User: The target is a PEP-CTERM protein-sorting domain-containing protein from Oxalobacteraceae.

Target sequence: MNFKAIAVAAALLASAGAHADNYVVDLTGGPTNWTGGFTATHGAGNFTDTFTFTNFSGKGLAAGFAANYAYKGHDINFTSATLNGITLDLTNTGKESAVRFEDLAVNGPLTLIVSGVSIGSASYSGTLDLVAAPVPEPTTYGMMLGGMGLLAFVARRRKQG

Starting minibinder: DRIIRLKMKDGGYVFVFIKLRGDSARMEFYYSKDDNPDAVQLVPTKDLMEEAFERLKKVLDAE

Predicted structure:
Amino acid sequence: MNFKAIAVAAALLASAGAHADNYVVDLTGGPTNWTGGFTATHGAGNFTDTFTFTNFSGKGLAAGFAANYAYKGHDINFTSATLNGITLDLTNTGKESAVRFEDLAVNGPLTLIVSGVSIGSASYSGTLDLVAAPVPEPTTYGMMLGGMGLLAFVARRRKQG
Amino acid sequence: DRIIRLKMKDGGYVFVFIKLRGDSARMEFYYSKDDNPDAVQLVPTKDLMEEAFERLKKVLDAE
């Protein structure tokens, strides 16, 4: 069974001629490590995609990669990308177009905005992963919970959940 | 369609299915402890996605 983030719920207003493509990406995993995969497909022209990530809000370090590789004359060139307003590194060289980031501090819900141009009909795919910040604990109390949590974590992995 | 097998540090495997559909390509990721059919679908981390993308580029250049 193939589970990409296929259930993209786009609320479309066919008015004004603006092409605001909106995607909802469910982050899965947790409580510490979260991931969310996404794909966008465009016909020729300029685009701006907004990805809203759900199931997590809080402090953490985010990393991500999204890319397209030119194929049979179809291509995507990224022009800008931001995560929560922070500008992300772009690669547009040869047949490769990519958005990359790692160790990016976040606090609150995550919104990724990607703009570019599609040559022909083309798609890009990517992922965002996140390491959530731990809940602060008193040192003595935290050591007790940490020990208990470690044991539960080890037992769960040994039994596969 | 192509299937790429990546050996993970924990001894398990990630299978990357490269599916070519018309003028596009997509990747689907699966993880299995054994080299084999009980694989479950995986959402890749950034590093895994980057590694798979390097392999995808080679597949697309060969097509």
């Amino acid at each position: 069974m193939n589970f990409k983030a296929i259930a993209v719920a786009a609320a479309l207003l066919a008015s004004a001629g603006a092409h605001a493509d909106n995607y909802v990406v469910d982050l899965t995993g947790g409580p510490t490590n979260w991931t969310g995969g996404f794909t966008a497909t465009h016909g020729a022209g300029n685009f701006t995609d907004t990805f809203t990530f759900t199931n997590f809000s809080g402090k953490g370090l985010a990393a991500g990669f999204a890319a397209n590789y030119a194929y049979k004359g179809h291509d995507i060139n990224f022009t800008s990308a931001t995560l929560n307003g922070i500008t992300l590194d772009l690669t547009n060289t040869g047949k490769e177009s990519a958005v990359r980031f790692e160790d990016l501090a976040v606090n609150g819900p995550l919104t990724l905005i990607v703009s570019g141009v599609s040559i022909g009909s083309a798609s890009y795919s990517g992922t965002l992963d996140l390491v959530a910040a731990p809940v602060p604990e008193p040192t003595t109390y935290g050591m007790m919970l940490g020990g208990m949590g470690l044991l539960a974590f080890v037992a769960r992995r040994r039994k596969q959940g | 369609d192509r299937i790429i097998r990546l050996k993970m540090k924990d001894g398990g495997y990630v299978f990357v299915f490269i599916k070519l559909r018309g003028d596009s390509a997509r990747m689907e990721f699966y993880y299995s402890k054994d080299d084999n059919p009980d694989a479950v679908q995986l959402v890749p981390t950034k590093d895994l996605m980057e590694e798979a993308f390097e392999r995808l580029k080679k597949v697309l250049d060969a097509e």

All structures and outcomes here are computed predictions, not measurements.

What does P44I do? The binder's loop residue Pro44 makes a backbone hydrogen bond to target Thr127.

Expert: It is predicted to be strongly deleterious, and the mutant cannot be placed reliably on the target. Isoleucine could make the same backbone bond, so proline's ring may matter for shaping the loop.

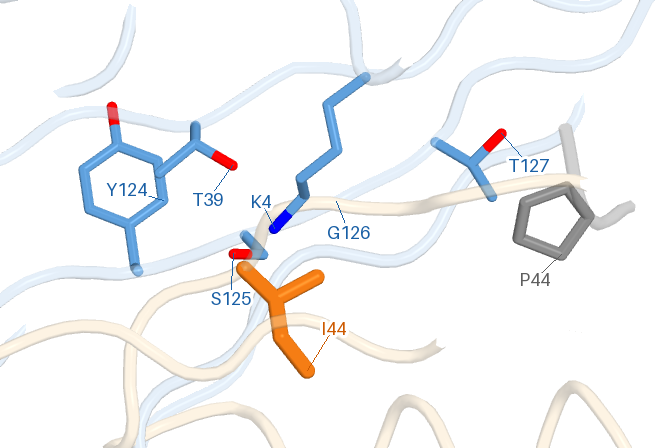
P44I overlaid on the parent pose near target Thr127, with the old side chain gray, the new one orange and target residues blue. Dashes in these pictures mark polar contacts in a single prediction; some don't hold up in repeat predictions, and the text doesn't count them.

User: And I4F/M27I? Neither strand residue touches the target consistently.

Expert: The pair is predicted to be beneficial and becomes the parent sequence. Neither new residue makes a steady contact, but the binder shifts, bringing its Gly22 and Asp23 against target Lys72. Altered packing within the binder may be responsible, though neither substitution can be credited alone.

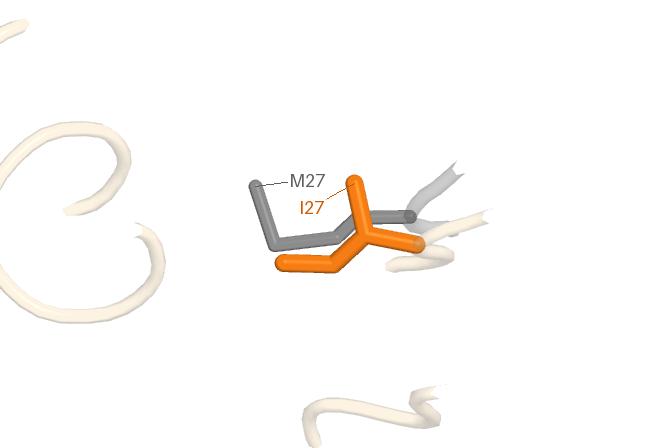
M27I, with no target residue close enough to draw.

User: What about K57F/D61F in the helix? Both residues touch target Tyr69, Asp61 with a hydrogen bond, and they form salt bridges with target Glu96 and Lys95, respectively.

Expert: This mutant is predicted to be strongly deleterious. The phenylalanines still reach this patch, but both salt bridges and the hydrogen bond vanish, suggesting that nonpolar contact cannot replace them.

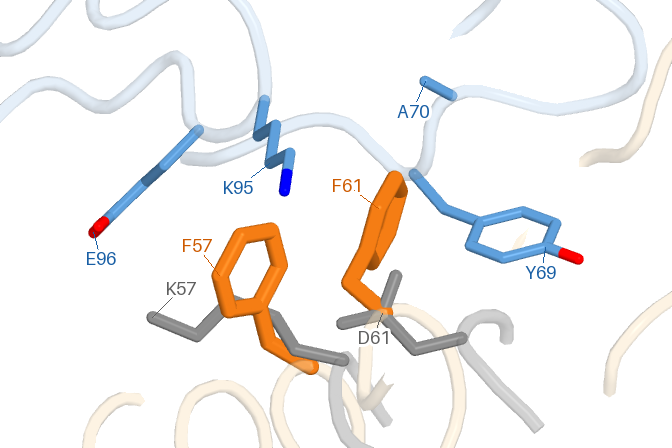
K57F/D61F beside target Tyr69, Lys95 and Glu96.

User: Strand residue Ser24 only grazes target Tyr71. How does S24E fare?

Expert: It is predicted to be neutral, so the parent sequence stays. Glu24 meets target Ser121 while binder Gly22 loses its hydrogen bond to Lys72, possibly an even trade.

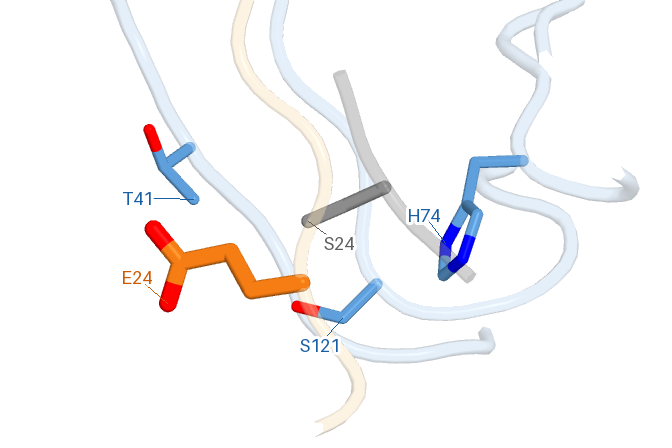
S24E near target Thr41, His74 and Ser121, with the old binder overlaid on the new pose.

User: What happens with I18L, at a strand position without steady target contact?

Expert: The substitution is predicted to be deleterious. Leu18 makes no steady contact either, but the binder moves and its Lys46 leaves target Phe65. Isoleucine's branching generally suits strands better, which may explain an indirect effect.

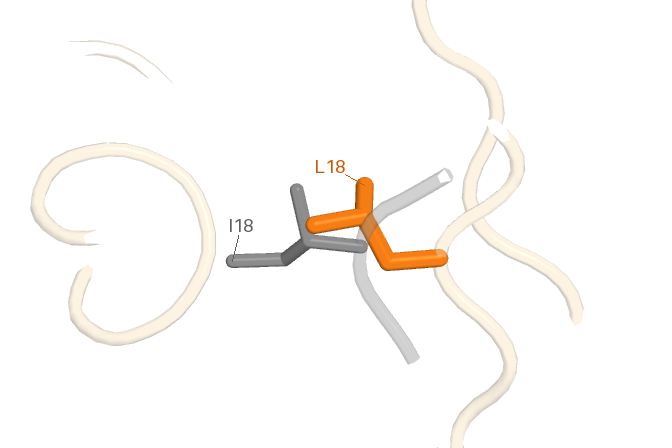
I18L, with no target residue within drawing range.

User: And P44S/K46Q? Pro44 bonds to target Thr127. Helix residue Lys46 lies against target Ala63, Gly64 and Phe65, with a salt bridge to Glu102 and a backbone hydrogen bond to Asp129.

Expert: Together they are predicted to be strongly deleterious, leaving no dependable binding arrangement. Losing the proline, the positive charge or both could be the cause.

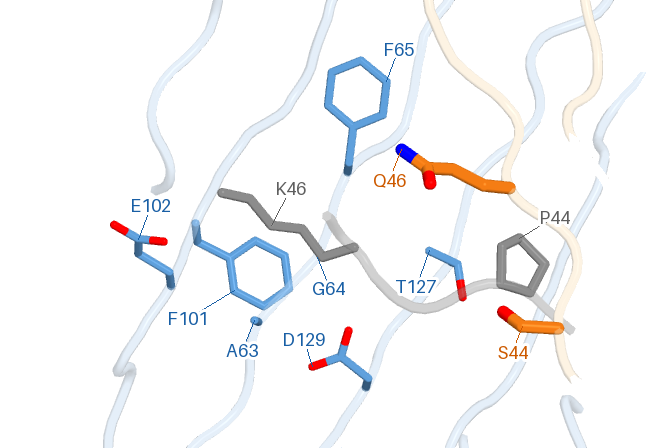
P44S/K46Q overlaid on the parent pose near target Phe65, Glu102, Thr127 and Asp129.

User: What if P44Y puts an aromatic ring at that backbone contact with target Thr127?

Expert: That is predicted to be strongly deleterious, and the binder's placement is again uncertain. Tyrosine, like isoleucine, lacks the backbone constraint that proline probably supplies.

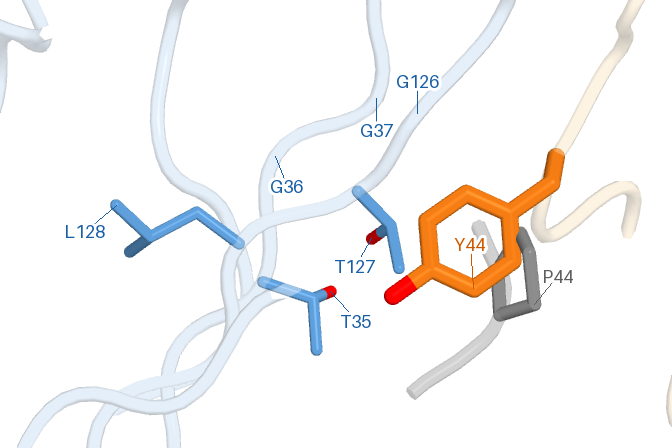
P44Y overlaid on the parent pose near target Thr35, Gly36 and Thr127.

User: Loop residue Asp23 touches target Lys72 and hydrogen-bonds to His74. What does D23G do?

Expert: It is predicted to be deleterious. Gly23 merely brushes target Tyr71, and binder Gly22 loses its bond to Lys72. Removing the side chain probably loosens this loop's hold.

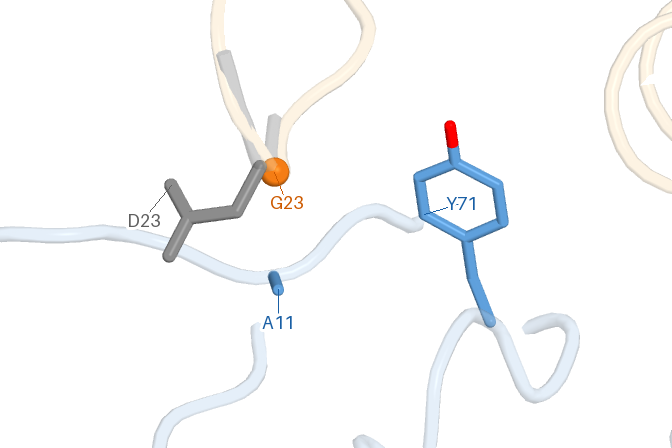
D23G near target Ala11 and Tyr71, with the old binder overlaid on the new pose.

User: How about P44K/K57R? Pro44 bonds to target Thr127, while Lys57 touches Tyr69 and pairs with Glu96.

Expert: The combination is predicted to be strongly deleterious, with no trustworthy pose. Arginine keeps the charge, and every mutant lacking Pro44 behaves this way, so P44K is the likelier cause. The effect of K57R alone is unknown.

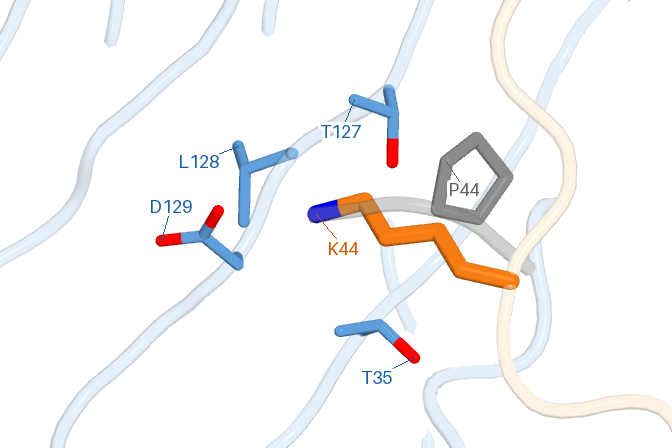
P44K overlaid on the parent pose near target Thr35, Thr127 and Asp129.

User: And Q41T, at a loop position with no consistent target contact?

Expert: This one is predicted to be neutral and is not kept. Thr41 also lacks steady contact. The binder's Ile18 and Leu20 reach target Tyr71 as its Gly22 and Asp23 leave Lys72, changes that may cancel out.

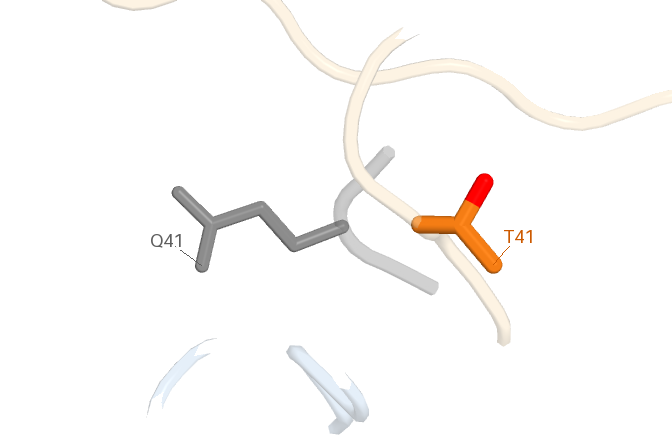
Q41T with the old binder overlaid on the new pose and no target residue near enough to show.

User: What about Y30F/F53M? Strand residue Tyr30 has no steady target contact, while helix residue Phe53 spans target Phe65, Ala67, Asn68, Tyr69 and Glu96.

Expert: The mutant is predicted to be deleterious. Phe30 gains no steady contact, and Met53 retains only Phe65 and Ala67. A broad ring probably fills this site better, although Y30F may contribute.

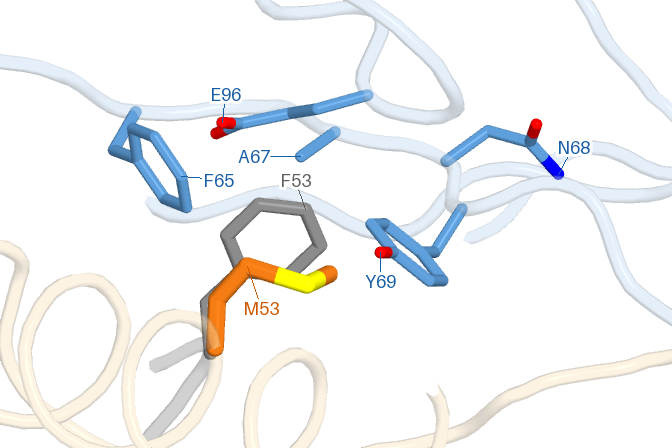
F53M beside target Phe65, Ala67, Asn68, Tyr69 and Glu96.

User: K46F/F53H changes that same Phe53, plus Lys46, which lies on target residues Ala63 to Phe65 and pairs with Glu102. What follows?

Expert: The result is predicted to be strongly deleterious. Phe46 touches more of the target and keeps the backbone bond to Asp129, but forfeits the salt bridge. His53 hydrogen-bonds to target Glu96 yet loses Asn68 and Tyr69. The lost charge and the smaller, more polar ring could each be costly.

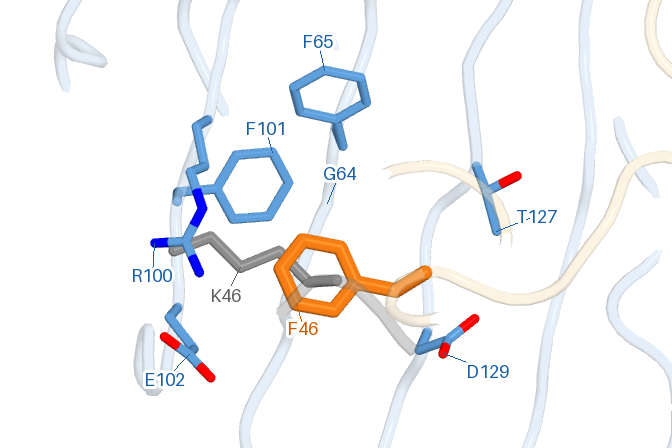
K46F beside target Phe65, Arg100, Glu102 and Asp129.

User: And K57Y alone, where the lysine touches target Tyr69 and pairs with Glu96?

Expert: It is predicted to be strongly deleterious. Tyr57 keeps the Tyr69 contact but loses the salt bridge, and the binder shifts. As with K57F/D61F, this suggests that Glu96 needs a positive partner.

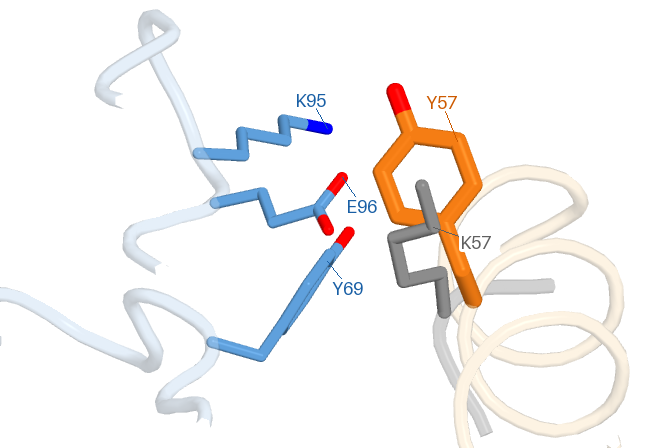
K57Y beside target Tyr69, Lys95 and Glu96.

User: Thr45, just before the helix, lightly contacts target Thr35, Thr127 and Asp129. What does T45A do?

Expert: It is predicted to be beneficial, and this mutant becomes the parent sequence. Ala45 touches the same residues just as lightly. The binder's Gly22 and Asp23 lose their holds, while its Arg2 hydrogen-bonds to target Tyr71 and its Ile18 and Leu20 settle against that ring. A smaller side chain may ease the fit, but the neutral Q41T shifts similarly, so contacts do not fully explain the gain.

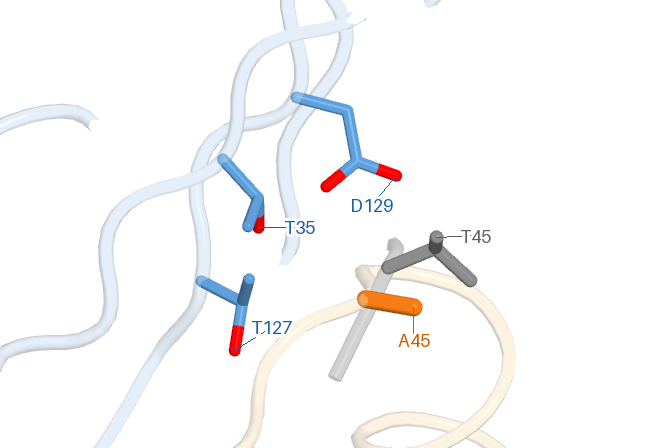
T45A beside target Thr35, Thr127 and Asp129.

User: In this parent sequence, loop residue Val43 makes the backbone hydrogen bond to target Thr127. How does V43P fare?

Expert: The substitution is predicted to be deleterious. Pro43 rests against target Thr35 and Gly36 without that bond, plausibly because proline has no backbone NH. Binder Pro44 also loses its bond to Thr35, and new backbone bonds elsewhere apparently do not compensate.

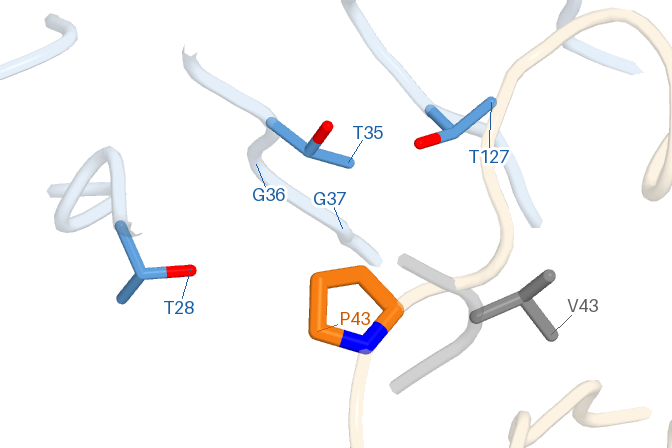
V43P beside target Thr35, Gly36 and Thr127.

User: What about S24E/V40A? Ser24 now hydrogen-bonds to target Ser121, and loop residue Val40 touches target Met1.

Expert: The pair is predicted to be deleterious. Glu24 contacts target Thr41 and Ser121 without the hydrogen bond, and Ala40 loses Met1. Either loss could matter, since the neutral result for S24E comes from a parent sequence lacking that bond.

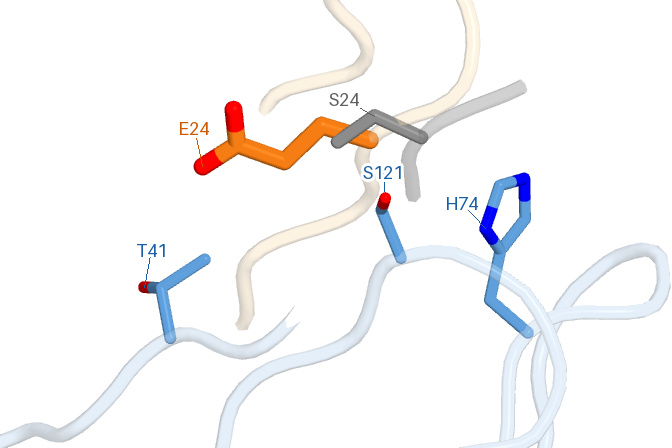
S24E beside target Thr41, His74 and Ser121.

User: And L20Q, where the strand's leucine lies against target Tyr71?

Expert: It is predicted to be neutral, leaving the parent sequence unchanged. Gln20 keeps the contact, so this position seems to tolerate a polar side chain of similar size.

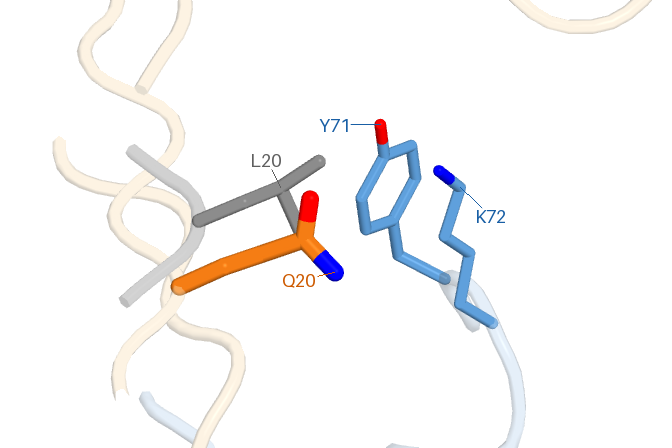
L20Q beside target Tyr71 and Lys72.

User: Which design is best overall?

Expert: I4F/M27I/T45A ranks far above the start and has a confidently predicted interface.

Final sequence: DRIFRLKMKDGGYVFVFIKLRGDSARIEFYYSKDDNPDAVQLVPAKDLMEEAFERLKKVLDAE

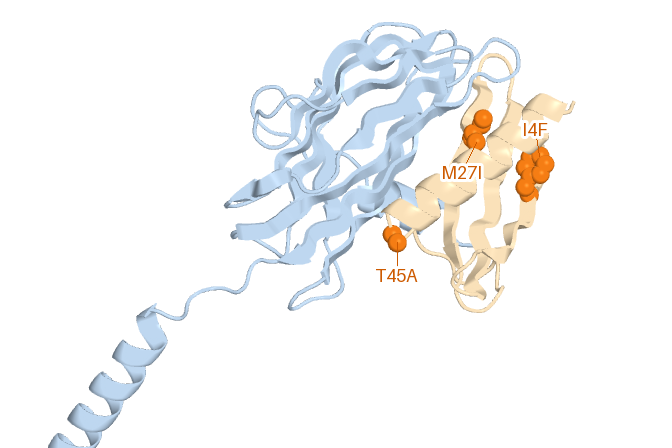
The final complex, with the target pale blue, the binder pale orange and side chains that differ from the start as orange spheres.

User: What does this target want from a binder?

Expert: The predictions favor a helix with Phe53 spread across the target's Phe65 to Tyr69 surface, flanked by positive side chains: Lys46 for target Glu102 and Lys57 for target Glu96. The evidence is clearest for Lys57, since positions 46 and 53 change only alongside others.

In the preceding loop, they favor Val43 with its backbone free to bond to target Thr127, proline at 44 and a small alanine at 45. The binder's strands, carrying Phe4 and Ile27 as a pair, gather Arg2, Ile18, Ile27 and either leucine or glutamine at 20 around target Tyr71.

They argue against replacing Pro44, trading the helix's salt bridges for aromatic rings, or shrinking Phe53. Proline at 43 is also disfavored, as are leucine at 18 and glycine at 23 in the I4F/M27I background.